A minibinder against an HTH arsR-type domain-containing protein

The target is an HTH arsR-type domain-containing protein.

Target sequence, possibly one domain of the protein: MKPRCCIDNKTLREVGRTAGLLKIIAEENRLKILCTLKVGERCACDIADDIGIPQNLASHHLKALKDERLIESRKEGVRVIYRINKKAVSKFNSLLNDFLQAYE

Starting binder: SLKELMEAAKEDPEVEKLAYEIAESLSKIVKFLEENGVADKAYVRRLSRIVENMSRDLEEIARARA

Every structure and every effect on binding described here comes from computational prediction, not from laboratory measurement.

Relative to the starting design, the first incumbent, a variant with L2A, L26F and M54H is predicted to bind worse. Binder Leu2, in helix 1, packs against target Phe99 and Tyr103 and shares a backbone hydrogen bond with Phe99; alanine keeps only the Phe99 packing. In helix 2, binder residue 26 leaves target Leu22 for Leu96 and Phe99, while His54 in helix 3 still hydrogen-bonds to target Tyr103. Thinner packing at position 2 may contribute, but the changes cannot be separated, and all are dropped.

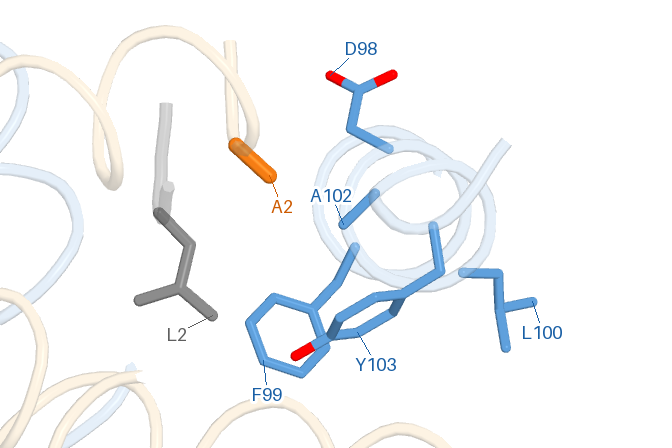
L2A, with the old side chain in gray, the new one in orange, and target residues including Phe99, Leu100 and Tyr103 in blue. The close-ups each come from a single predicted structure, whose polar contacts are dashed; a bond that most other predictions lack is treated as absent in the text.

The prediction for D12G with L47R is a large loss in affinity. Binder loop residue 12 gives up a marginal contact with target Arg4. In helix 3, Arg47 hydrogen-bonds to target Asn97 and lies against Leu100, but the backbones of binder Asn53 and Met54 lose their hydrogen bonds to target Tyr103. A looser loop or a displaced helix could outweigh the new contacts. Neither change is kept.

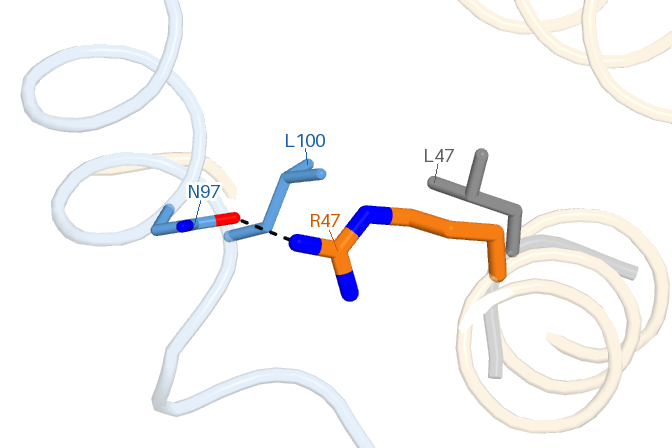
L47R beside target Asn97 and Leu100.

Owing to R46W, the complex is predicted to strengthen. Binder Arg46, in helix 3, only grazes target Asn97, Leu100 and Gln101, whereas tryptophan packs against them all. A broad, rigid ring probably covers this stretch of helix better than a flexible, charged chain. Binder Leu18, Leu26 and Tyr43 also gain contacts, although Met54 loses its bond to target Tyr103. This variant becomes the incumbent.

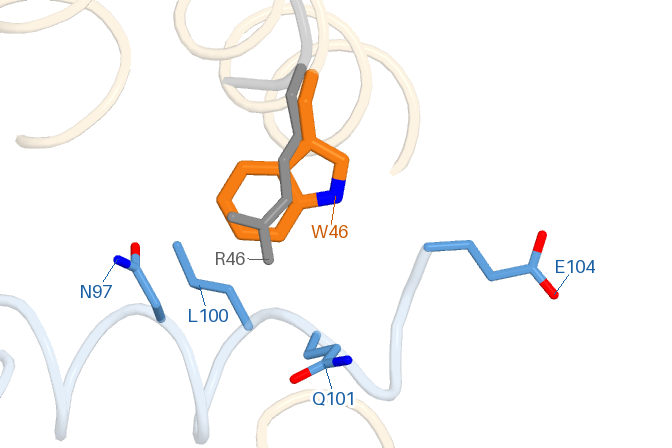
R46W with target Asn97, Leu100, Gln101 and Glu104.

Relative to the new incumbent, the combination of L2A, E11D and D57I is expected to bind worse. Here binder Ala2 retains the contacts of leucine, while Asp11 no longer reaches target Cys5. In helix 3, Ile57 touches target Tyr103 but cannot hydrogen-bond to it as aspartate does, and the backbone bond from binder Asn53 to that tyrosine also disappears. Lost polar partners for Tyr103 are a plausible cause, though not an isolated one. The variant is set aside.

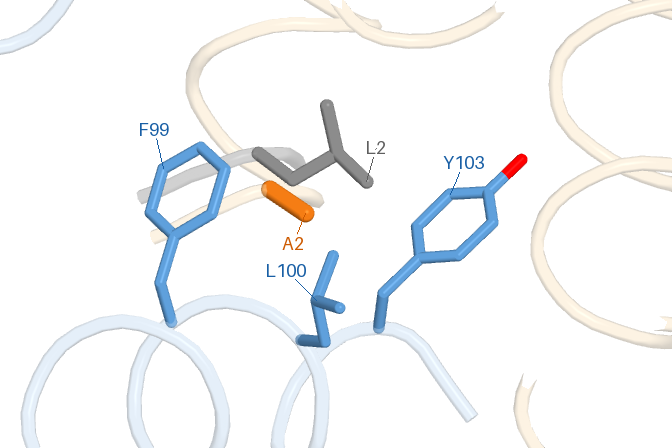
L2A against target Phe99, Leu100 and Tyr103.

For S25Q with Y43N, the computed result is a loss in affinity. Binder Gln25, in helix 2, extends the contact of serine with target Leu22 to Lys23 and Ala26. In helix 3, however, Tyr43 both packs against and hydrogen-bonds to target Asn97, and the shorter asparagine does neither. Binder Glu4 also comes close to the like-charged target Glu14. Either could offset the added contacts, and the incumbent stands.

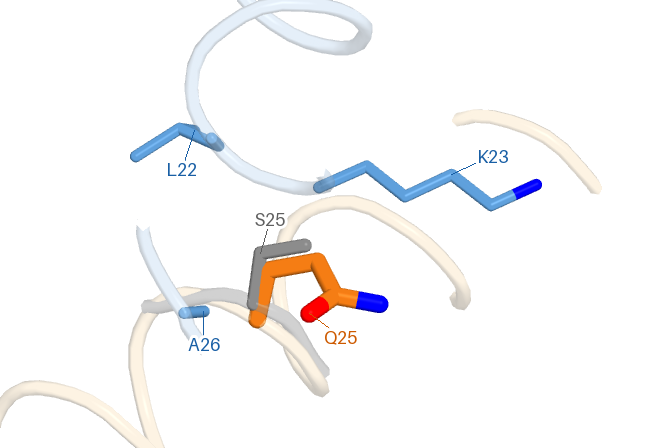
S25Q beside target Leu22, Lys23 and Ala26.

With D12N, the modelled complex stays about as strong as before. Neither aspartate nor asparagine at this binder loop position holds a steady contact with the target, so the charge appears to matter little. The change is not adopted here.

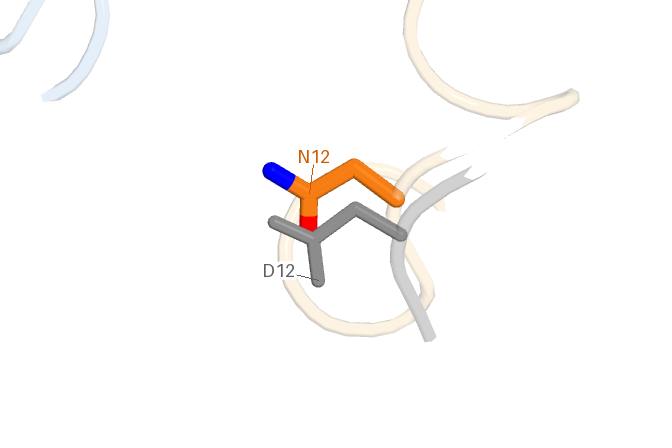
D12N, with no target residue near enough to be drawn.

Compared with the incumbent, F32D is predicted to bind worse. Binder Phe32, in helix 2, rests on target Leu31, Lys32 and Cys35. Aspartate abandons that patch and sits against target Glu28, which binder Glu35 now also approaches. The likely cost is nonpolar packing exchanged for repulsion between negative charges, and phenylalanine stays.

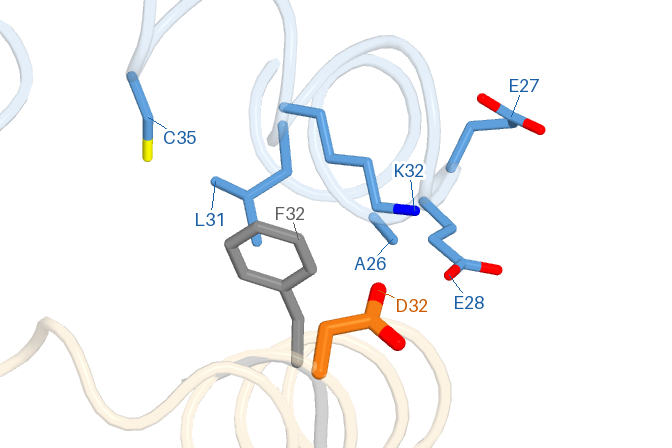
F32D among target residues including Glu28, Leu31, Lys32 and Cys35.

The prediction for D12N with V15A is a gain in affinity. Binder Asn12 brushes target Ile7, and Ala15, in helix 2, touches target Leu12 only lightly, as valine does. Elsewhere, binder Ile22 gains contact with target Leu22, and binder Met54 recovers its bond to Tyr103. Since D12N alone is neutral, V15A probably supplies the gain, by itself or jointly with Asn12, perhaps by letting the helices settle against the target. Both changes are carried forward.

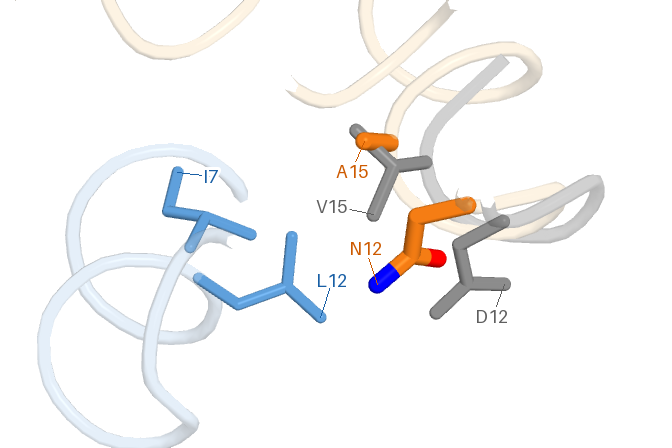
V15A and D12N with target Ile7 and Leu12.

After S55N, the predicted strength of the complex is essentially unchanged. Binder position 55, in helix 3, makes no lasting target contact with either side chain. Binder Leu26 slips off target Leu100 at no evident cost. The incumbent keeps its serine.

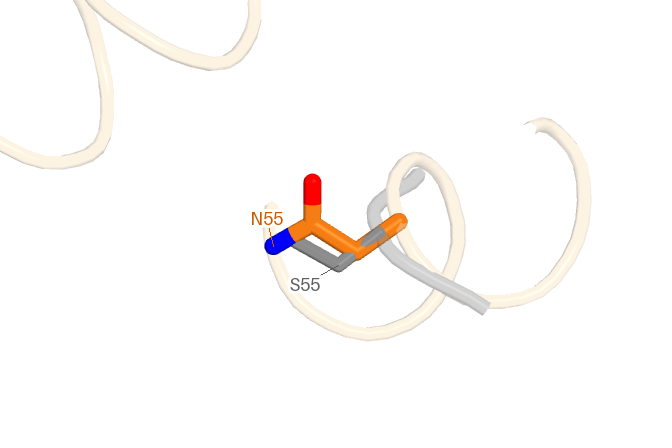
S55N, with no target residue within drawing range.

Relative to the incumbent, W46Y with D57L is computed to bind worse. Binder Tyr46 hydrogen-bonds to the backbone of target Leu100 but lacks the packing of tryptophan against Asn97 and Leu100. Binder Leu57 scarcely meets target Tyr103, which loses its hydrogen bonds with Asp57 and the Met54 backbone. Each change removes a plausibly useful interaction, so neither can take sole blame, and both are discarded.

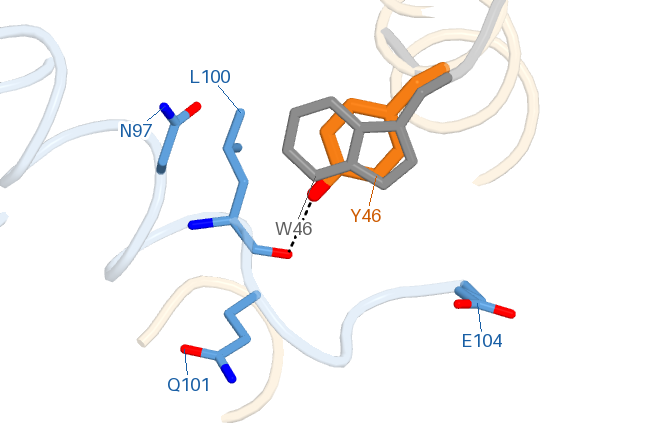
W46Y with target Asn97, Leu100, Gln101 and Glu104.

For L2I, S25Y and I29V together, the expectation is a large loss in affinity. Binder Ile2 keeps the contacts of leucine, Val29 still meets target Ala26, and Tyr25 spreads from target Leu22 onto Lys23 and Ala26. Binder Met54 loses its bond to target Tyr103, but that also happens with R46W. The contacts do not explain so large a fall, though crowding by the tyrosine is one possibility. None of the changes is retained.

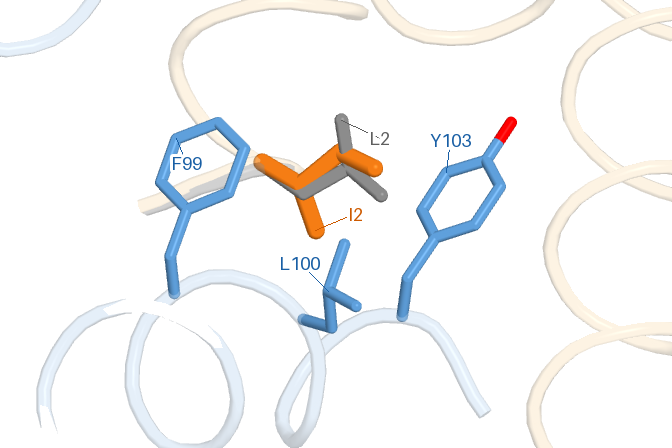
L2I against target Phe99, Leu100 and Tyr103.

Owing to F32S, the modelled complex weakens. Binder Ser32 touches target Leu31 but falls short of Lys32 and Cys35, which phenylalanine covers. Because serine is uncharged, repulsion cannot account for both results at this position; the missing nonpolar ring is the likelier common cause. Phe32 again remains.

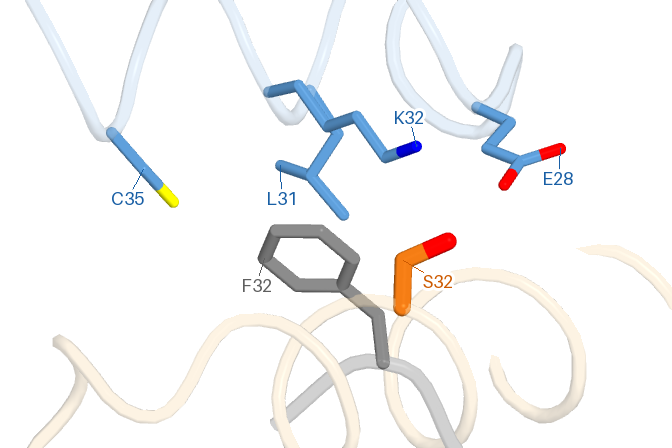
F32S with target Glu28, Leu31, Lys32 and Cys35.

Against the incumbent, I50Y is predicted to bind far worse. Binder Ile50, in helix 3, packs against target Leu100. Tyrosine keeps that contact, hydrogen-bonds to the Leu100 backbone and reaches Tyr103. Yet binder Leu2 loses its packing with Leu100, and binder Tyr43 and Trp46 lose theirs with target Asn97. The larger ring seems to act as a wedge, making its own contacts at the expense of its neighbours. Isoleucine is kept.

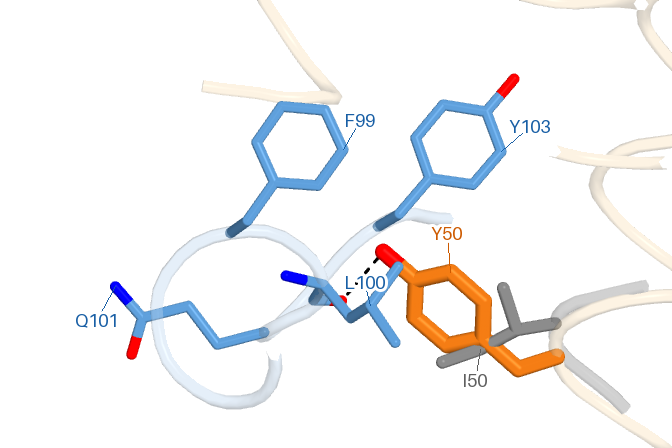
I50Y among target Phe99, Leu100, Gln101 and Tyr103.

The prediction for E7L is no real difference in affinity. In this comparison, neither glutamate nor leucine at binder position 7, in helix 1, engages the target steadily. Added nonpolar surface presumably earns nothing without a partner to bury it against, and the change is not taken up.

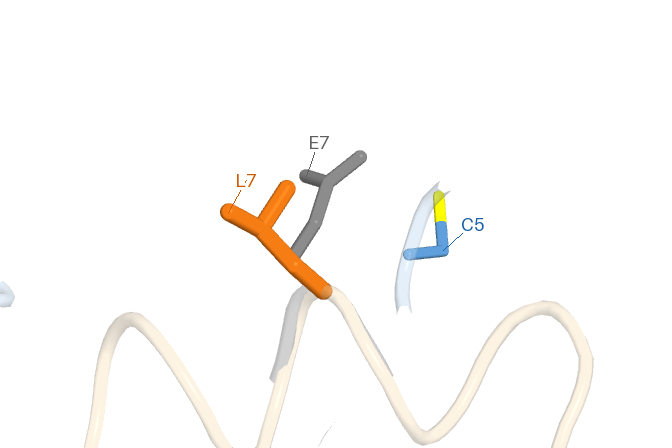
E7L near target Cys5.

With E4K, the complex is expected to hold much as before. Binder Glu4, in helix 1, makes a glancing contact with target Thr11, and lysine makes no steady one. The position seems too peripheral for a reversal of charge to matter. The incumbent is unchanged.

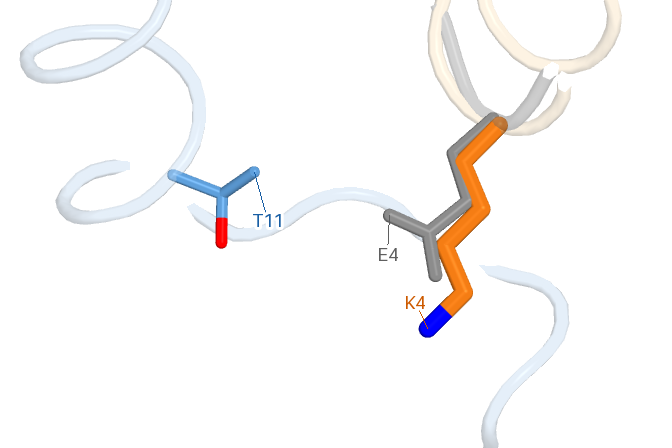
E4K near target Thr11.

Relative to the incumbent, N53Y is predicted to bind about the same. Either residue at this helix 3 position packs against target Tyr103 and hydrogen-bonds to it through the binder backbone, which may explain the tolerance. Binder Arg49 gains a salt bridge with target Glu104, while binder Met54 loses its bond to Tyr103. Asparagine stays.

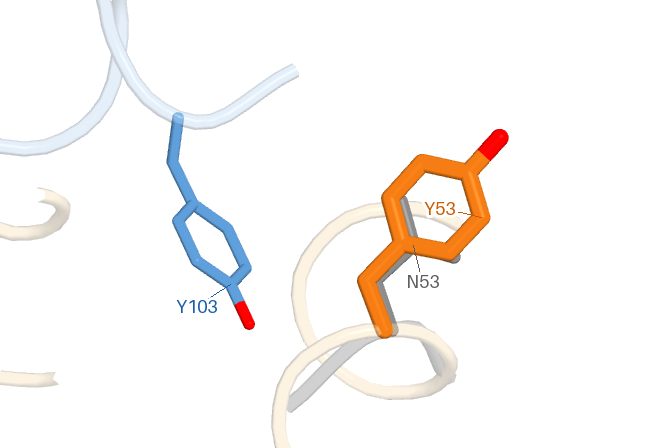
N53Y beside target Tyr103.

For K17R, A39G and A66Q together, the computed result is a gain in affinity. Binder position 17 lies in helix 2 and positions 39 and 66 in loops, and none touches the target steadily before or after. The contacts therefore offer no explanation. An effect on the binder's own fold is conceivable, since glycine allows turns that strain other residues, but no single change can be credited. All three pass into the incumbent.

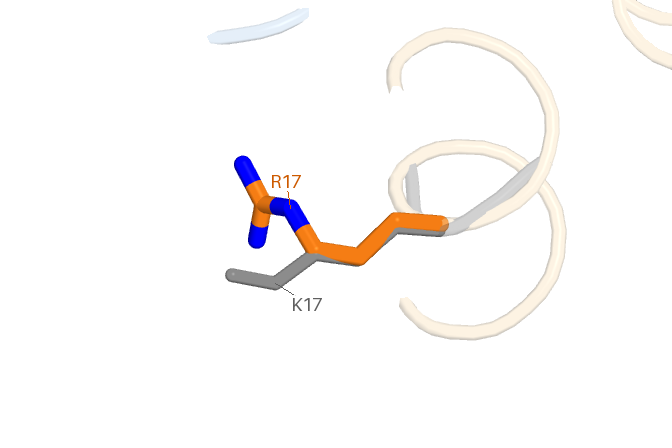
K17R, with no target residue close enough to appear.

After E11T, the modelled complex is about as strong as before. Glutamate and threonine at this helix 1 position both merely skim target Cys5. Binder Asn53 adds a hydrogen bond to the backbone of target Glu104 without evident benefit, and the change is left out.

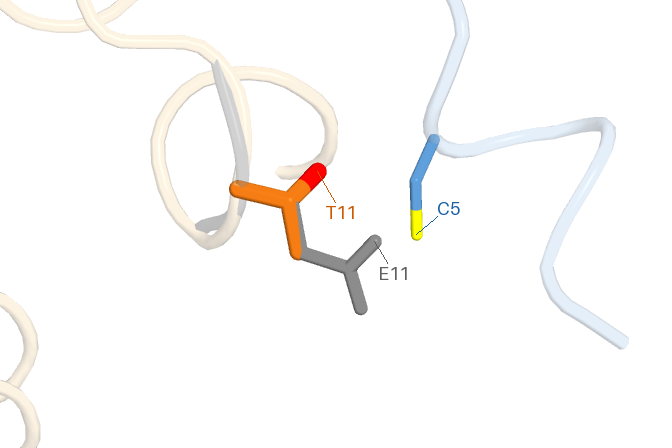
E11T near target Cys5.

The best design overall carries D12N, V15A, K17R, A39G, R46W and A66Q. It is predicted to bind far better than the starting design, and its interface is modelled with confidence.

Final binder: SLKELMEAAKENPEAERLAYEIAESLSKIVKFLEENGVGDKAYVRWLSRIVENMSRDLEEIARARQ

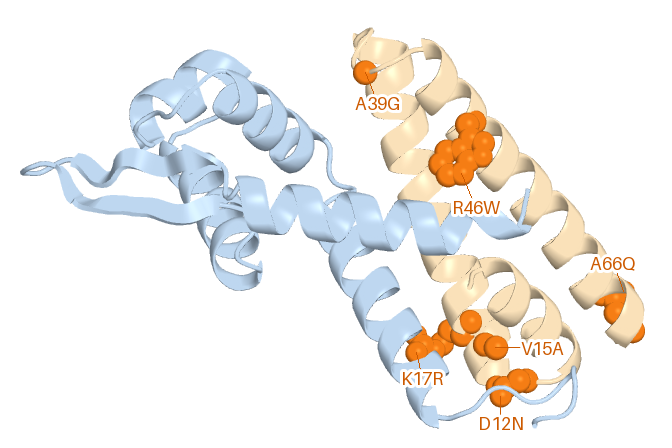
The whole final complex, with the target in pale blue, the binder in pale orange, and side chains that differ from the start as orange spheres.

The predictions favor a binder that fits closely around the target's C-terminal stretch, from Asn97 to Glu104. Binder position 46 does best with a broad aromatic ring, and in the final design its tryptophan covers target Asn97, Leu100 and Glu104 and hydrogen-bonds to Glu104. Position 50 favors the compact, nonpolar isoleucine against target Leu100. Binder Leu2 on target Phe99, Tyr43 on target Asn97, and Asp57 as a hydrogen-bond partner for target Tyr103 also seem worth keeping, although each is altered only alongside other changes. The backbones of binder residues 53 and 54 bond to Tyr103 as well, and position 53 accepts either asparagine or tyrosine.

Along binder helix 2, the predictions favor a large nonpolar side chain at position 32, over target Leu31, Lys32 and Cys35. Binder Leu18, Ile22, Leu26 and Ile29 lay an aliphatic strip along the target from Leu12 to Ala26, and small residues appear to suit positions 15 and, less certainly, 25. Changes at the peripheral binder positions 4, 7, 11 and 55 make little predicted difference when tried alone. The things to avoid are a small polar or acidic residue at 32, a bulky ring at 50, probably a nonpolar residue at 57, and the pairing of Gly12 with Arg47. A new contact is worth little in these predictions if making it disturbs the packing around it.